A phenylalanine sits in a loop of our target, the SH3b domain-containing protein from Pontibacter, with a glutamate right beside it. Across this site lies a minibinder of 63 residues, making contact through two helices.

Here is the target: MTCSFFCLSSCSGGGNDVQDGEQVTIASETGQPTPLPADVIYSAKPLINGRLYSKPNFEASSLAYFDTAQSIHILDTSNTMFVRARILQDTSSYTGYVPKTILPEQKQ

And here is the starting binder: SLMMLLKMRKGLSRFIDGVRRLLRRKRQRGDSARSIENREIVLANLEKSMRDLEAVIEAAMNQ

Structure prediction before any mutation:
Amino acid sequence: MTCSFFCLSSCSGGGNDVQDGEQVTIASETGQPTPLPADVIYSAKPLINGRLYSKPNFEASSLAYFDTAQSIHILDTSNTMFVRARILQDTSSYTGYVPKTILPEQKQ
Amino acid sequence: SLMMLLKMRKGLSRFIDGVRRLLRRKRQRGDSARSIENREIVLANLEKSMRDLEAVIEAAMNQ
């Protein structure tokens, strides 16, 4: 009984060449009336895969890892290099630091 | 706090080197243009941050 012919045939050839998140960069102020927790300034997705650091420096240990689909809640932007941020993965909440340089630029 | 600035520069330098290596690898693999562009944007942001950090360090050393 070999009925394992799932439609995966389209995944290799399909060549949906261009679906790298299709320009999903902006923390939209519209479209989603979901209230953010009171301590969250805004939400954004990173430009590249990254780490949530335990301290605001690049040599700190990593609390979690994320990809470009990860929604990141920004808590504090006072540090010039890192934001204090929170992410939710699987039902666990992690709070730490993310380099500003991998986040989309915010409007002035 | 000069010492903390110098440690930050060291860590940032290593981070930049890592991004450059990954970008080089992505180009060799023929990854999508969009994926490469995102990493180029990040690298440009990092290089600007390094210039700003070096300016702060220089100012601190002259103080």
């Amino acid at each position: 009984m070999t009925c394992s012919f799932f439609c995966l045939s389209s995944c290799s050839g399909g060549g949906n060449d261009v679906q790298d998140g299709e320009q999903v960069t902006i923390a939209s102020e519209t479209g989603q009336p979901t209230p953010l927790p009171a301590d969250v300034i805004y939400s954004a997705k990173p430009l590249i895969n990254g780490r949530l650091y335990s301290k605001p420096n690049f040599e700190a240990s990593s609390l979690a890892y994320f990809d470009t689909a990860q929604s990141i809640h920004i808590l504090d932007t006072s540090n010039t290099m890192f934001v204090r941020a929170r992410i939710l993965q699987d039902t666990s909440s992690y709070t730490g630091y993310v380099p500003k340089t991998i986040l989309p630029e915010q409007k002035q | 706090s000069l010492m903390m600035l110098l440690k930050m520069r060291k860590g940032l330098s290593r981070f930049i080197d890592g991004v450059r290596r990954l970008l080089r690898r992505k180009r060799q693999r023929g990854d999508s243009a969009r994926s490469i562009e995102n990493r180029e944007i990040v690298l440009a942001n990092l290089e600007k941050s390094m210039r700003d950090l070096e300016a702060v360090i220089e100012a601190a050393m002259n103080q």

Every structure and every effect we discuss comes from a computational prediction, and none is measured. At the start, the binder's first helix faces target Phe58 and Glu59, while its second runs past target Leu47, Ile48, Met81, Thr101 and Ile102. We compare each design with the best so far, which we call the current lead.

We begin with L46R, in the second helix, where binder Leu46 rests against target Thr101. Predicted affinity decreases sharply. The binder can no longer be placed reliably, so we can only infer that a long, charged side chain fits poorly here.

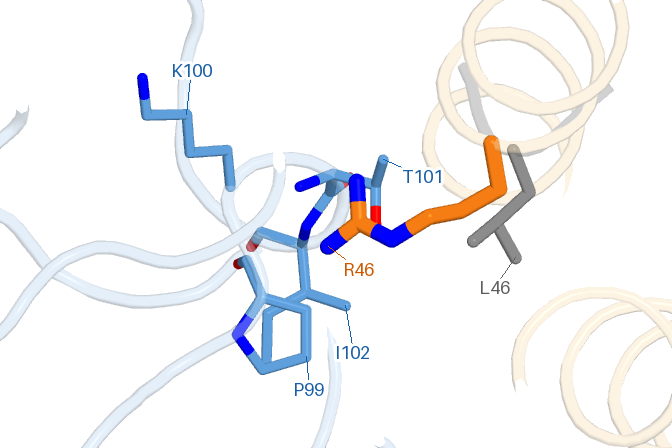
L46R is laid onto the earlier pose near target Thr101 and Ile102, with the old side chain gray, the new one orange and target residues blue. These views use one predicted model apiece and draw its polar contacts as dashes; a bond that most other predictions lack is treated as absent in the text.

Next, S13R replaces a first-helix serine that has no consistent partner on the target. Predicted affinity is essentially unchanged. The arginine finds no partner either, and we keep the serine.

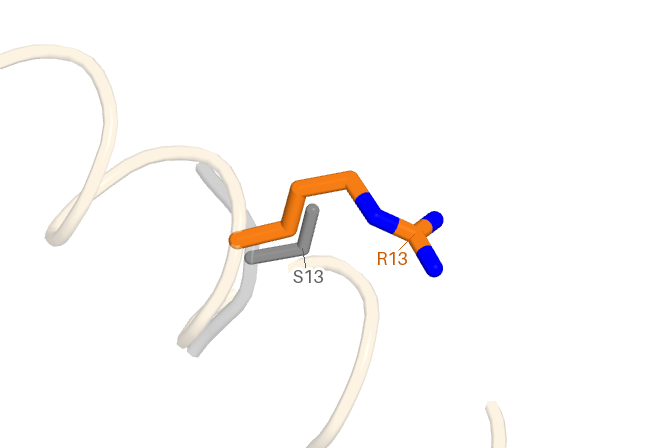
S13R is shown with no target residue near enough to draw.

With L46H, the binder leucine against target Thr101 becomes a histidine. This is computed to be strongly unfavorable, and again no dependable binding arrangement emerges. A rigid, polar ring may be as hard to accommodate as arginine.

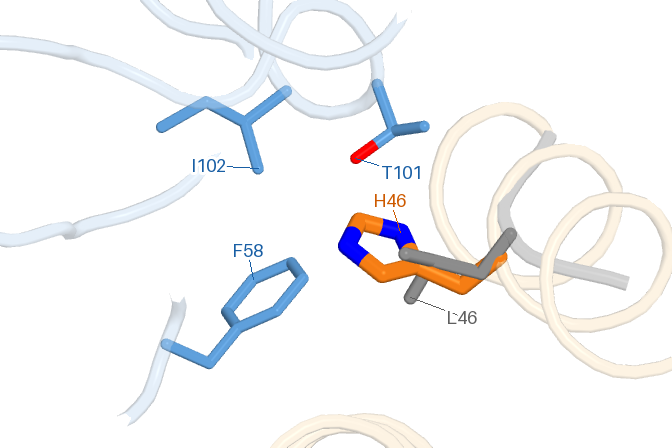
L46H appears with target Phe58, Thr101 and Ile102.

L46S exchanges that same leucine, beside target Thr101, for serine. Predicted affinity increases, and this design becomes the current lead. Serine still touches Thr101, so the three replacements together suggest a tight space that suits a small side chain.

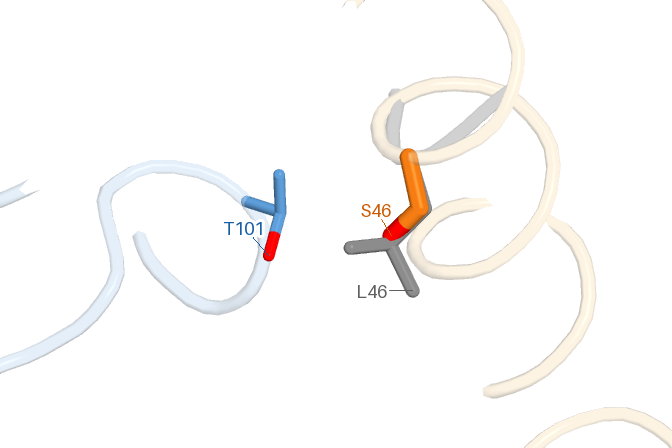
L46S is shown beside target Thr101.

Now consider I41Y, at a second-helix isoleucine that lies against target Leu47. The replacement is computed to be unfavorable. Tyrosine keeps that contact, but binder Asn45 loses its hydrogen bond to the backbone of target Thr101, while binder Ser46 gains one to that threonine. Perhaps the larger ring nudges the helix out of its preferred position.

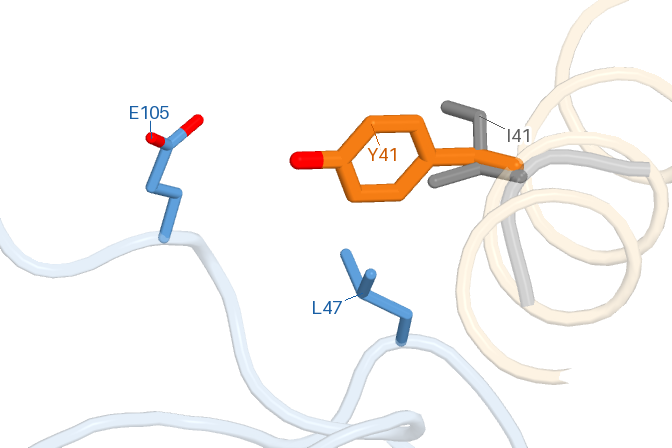
I41Y appears with target Leu47 and Glu105.

K10R/E37R changes both helices at once. Binder Lys10 only grazes target Glu59, and binder Glu37 has no lasting contact. The pair is computed to be favorable, and we carry both forward. Arg10 forms a salt bridge with Glu59, while Arg37 remains without a partner. Arginine's reach and broad charged group offer a plausible explanation, but neither replacement is tested alone, so we cannot assign the credit.

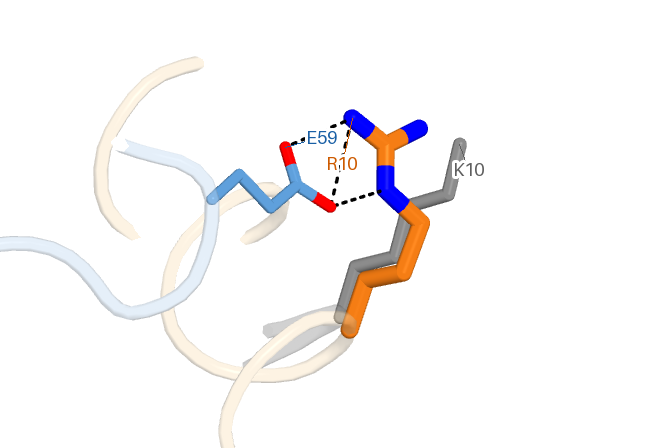
K10R is shown with target Glu59.

In the current lead, Leu12 of the first helix touches target Phe58 and Met81. With L12Y, predicted affinity decreases. Tyrosine keeps both contacts, reaches target Phe82 and hydrogen bonds to the Met81 backbone. However, binder Met8 leaves target Asn57 and Phe58, and the hydrogen bond to target Thr101 again passes from binder Asn45 to Ser46. The local gains seem to cost a better fit elsewhere.

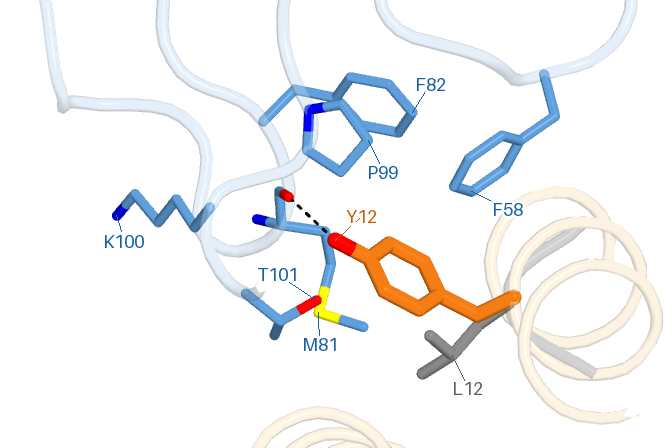
L12Y appears near target Phe58, Met81 and Phe82, with the old binder laid onto the new pose.

L12I puts an isomer in place of the same leucine, against target Phe58 and Met81. It is computed to be unfavorable, so Leu12 stays. Both contacts survive, and binder Leu53 even reaches Met81, which leaves the decrease unexplained by the contacts.

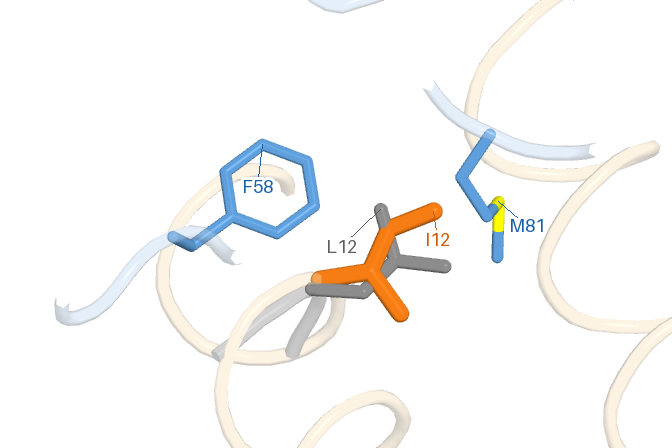
L12I is shown with target Phe58 and Met81.

G11K/F15V alters two first-helix residues: Gly11, which just brushes target Phe58 and Glu59, and Phe15, which leans on Phe58. Predicted affinity decreases steeply. Lys11 touches both target residues and forms a salt bridge with Glu59, but Val15 holds no steady contact. The binder shifts, its Arg10 and Arg14 lose their bridges to Glu59, and its Leu12 leaves Phe58, although its Asn45 gains a hydrogen bond to the backbone of target Leu103. Added bulk at 11, the missing ring at 15, or both could be responsible.

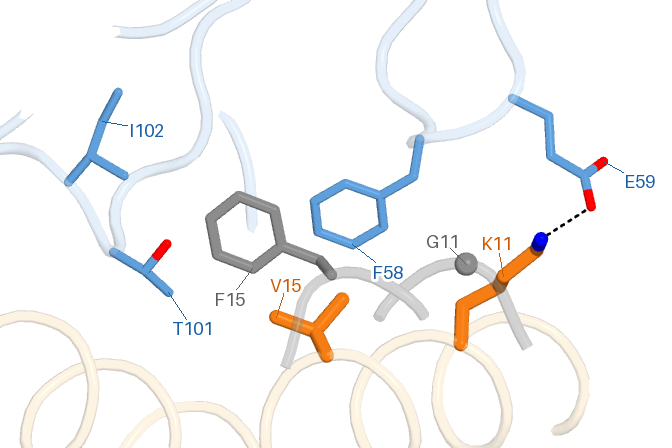
G11K/F15V appears with target Phe58, Glu59, Thr101 and Ile102.

Back on the second helix, S49M replaces a serine that touches target Met81. Predicted affinity increases, giving us a new current lead. Methionine spans target Phe58, Met81 and Thr101, and binder Leu53 now meets Met81 too. Binder Met8 gives up target Phe82, and binder Leu12 gives up Met81, but a flexible, nonpolar chain probably fills this space well enough to compensate.

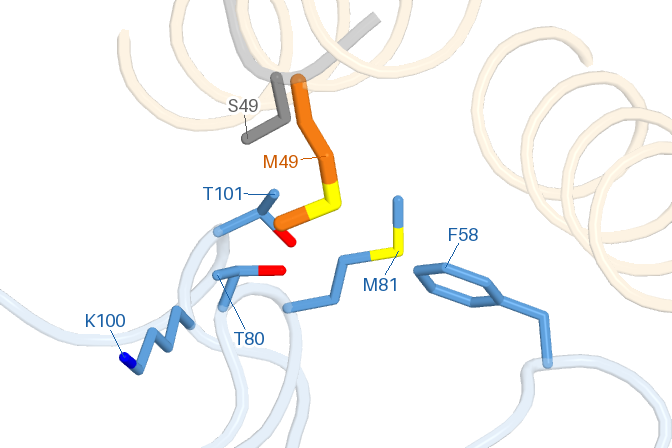
S49M is shown among target Phe58, Met81 and Thr101.

Binder Asn38, in the second helix, touches target Leu47 and hydrogen bonds to its backbone. The replacement N38Y is computed to be unfavorable. Tyrosine preserves the packing without the hydrogen bond, suggesting that a compact amide suits this loop better than a large ring.

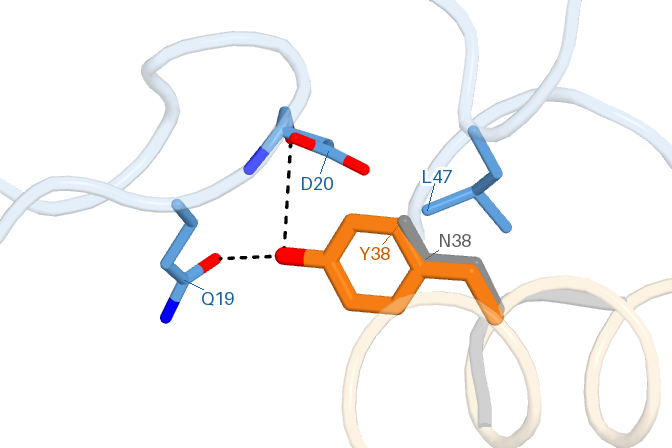
N38Y appears with target Gln19, Asp20 and Leu47, with the old binder laid onto the new pose.

F15M changes only the binder phenylalanine that rests on target Phe58. Predicted affinity decreases. Methionine still reaches Phe58, but binder Ser46 loses touch with target Thr101. A flexible chain may be an incomplete substitute for a flat aromatic face.

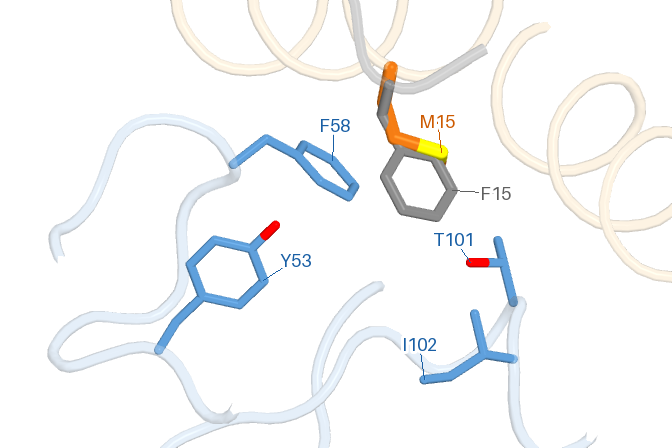
F15M is shown with target Tyr53, Phe58, Thr101 and Ile102.

What about F15R, which trades that ring against target Phe58 for a positive charge? It is computed to be highly unfavorable. No trustworthy placement of the binder remains, plausibly because a charge is costly to bury against a nonpolar surface.

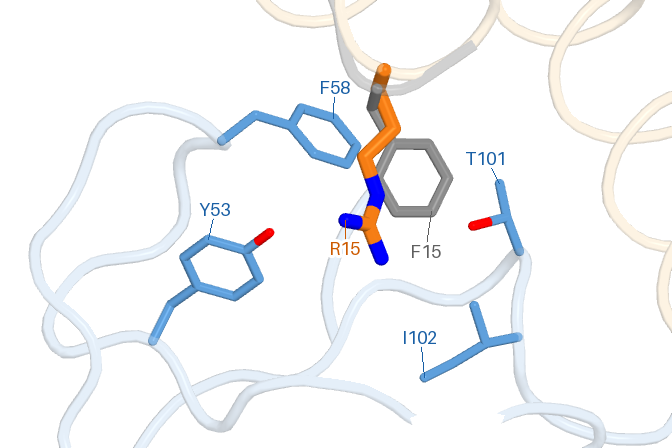
F15R is laid onto the earlier pose near target Tyr53, Phe58, Thr101 and Ile102.

F15I offers target Phe58 a branched, nonpolar partner in place of the same ring. Here predicted affinity decreases greatly. Isoleucine touches Phe58, and binder Ser46 leaves target Thr101, just as with methionine, so the contacts do not explain the larger penalty. Taken together, the replacements at 15 suggest that phenylalanine's size and shape matter, beyond its being hydrophobic.

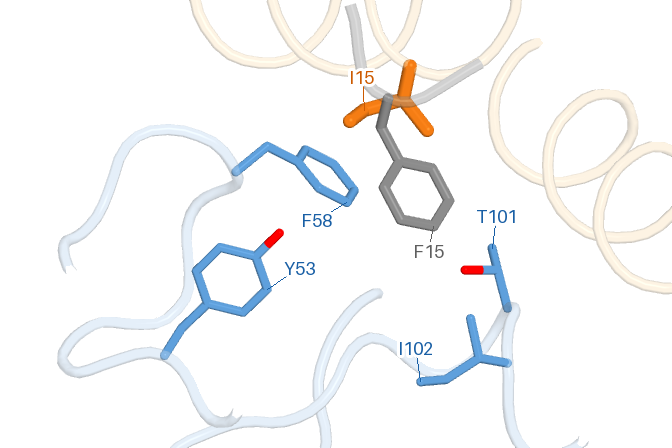
F15I appears with target Tyr53, Phe58, Thr101 and Ile102.

We turn to R39T, where a second-helix arginine lies against target Ile48. This design is computed to be favorable and becomes the current lead. Threonine keeps the contact, binder Leu22 joins it on Ile48, and binder Val42 reaches target Thr101. A shorter, uncharged side chain may let the helices settle against this nonpolar patch. Notice that binder Asn38 loses its hydrogen bond to target Leu47, so that bond appears dispensable here.

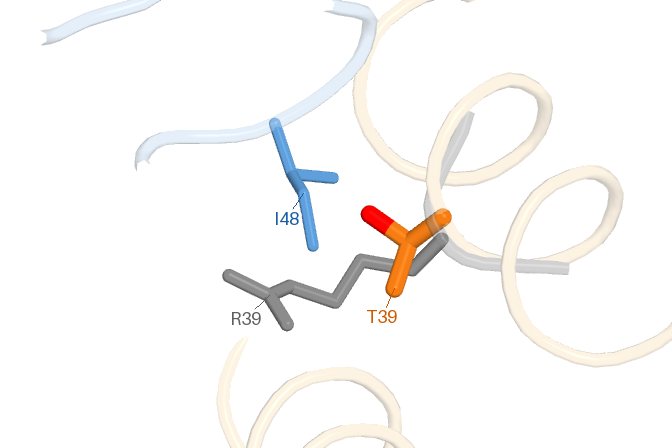
R39T is shown beside target Ile48.

N45T replaces the binder asparagine that touches target Thr101 and hydrogen bonds to its backbone. Predicted affinity stays about level, and we retain Asn45. Threonine keeps the packing but loses the bond, while binder Ile41 and Met49 part from target Leu47 and Phe58, respectively. A new hydrogen bond from binder Ser46 to Thr101 may offset these losses.

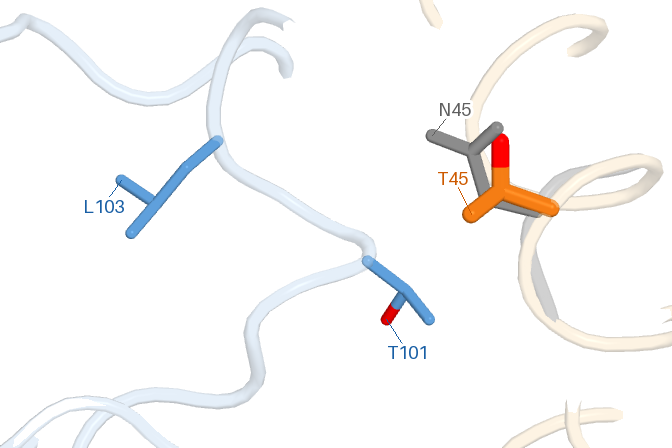
N45T appears with target Thr101 and Leu103.

V42K changes a second-helix valine nestled among target Leu47, Ile48, Thr101 and Ile102. The result is a large decrease in predicted affinity, with no reliable bound arrangement. Lysine is probably too long and too polar for this mostly hydrophobic hollow.

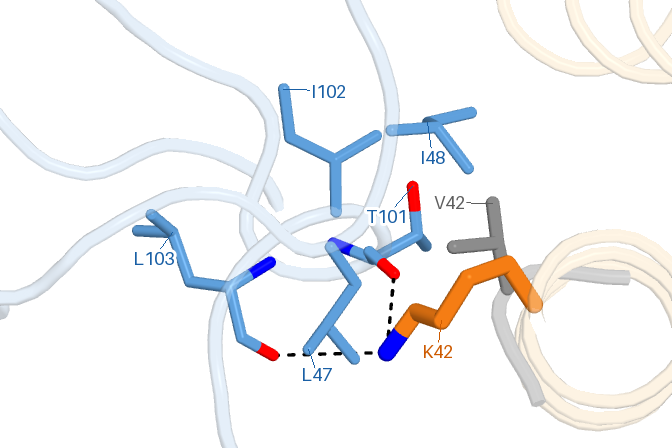
V42K is shown among target Leu47, Ile48, Thr101 and Ile102.

The best design overall therefore carries K10R/E37R/R39T/L46S/S49M. Its predicted affinity is far above that of the start, and its interface is modelled with confidence.

Here is its sequence: SLMMLLKMRRGLSRFIDGVRRLLRRKRQRGDSARSIRNTEIVLANSEKMMRDLEAVIEAAMNQ

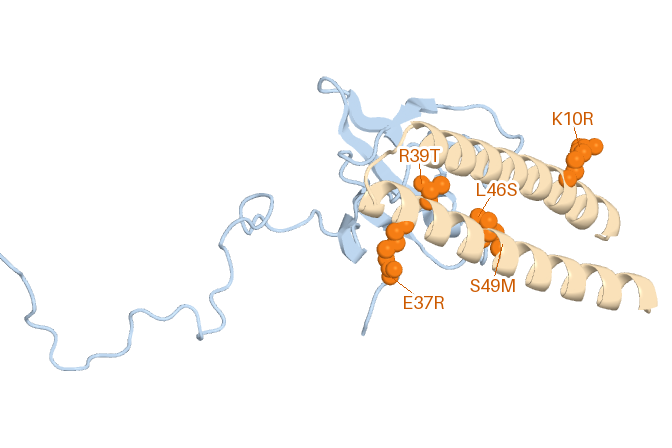
The whole final complex has the target in pale blue and the binder in pale orange, with side chains that differ from the start as orange spheres.

So what does this target want? On the binder's first helix, the predictions favor phenylalanine at 15 and leucine at 12, which join Met8 around target Phe58, with arginines at 10 and 14 pairing with target Glu59. On the second helix, they favor a compact, nonpolar Val42 in the hollow by target Leu47, Ile48 and Ile102, supported by Asn38, Thr39 and Ile41. Beside target Thr101, they favor a small serine at 46 and accept asparagine or threonine at 45, while methionine at 49 reaches across to target Phe58 and Met81.

The predictions argue against long, charged side chains at binder positions 15, 42 and 46, histidine at 46, isoleucine at 12, and giving up the ring at 15. They also disfavor tyrosine at 12, 38 and 41, even where it adds contacts of its own.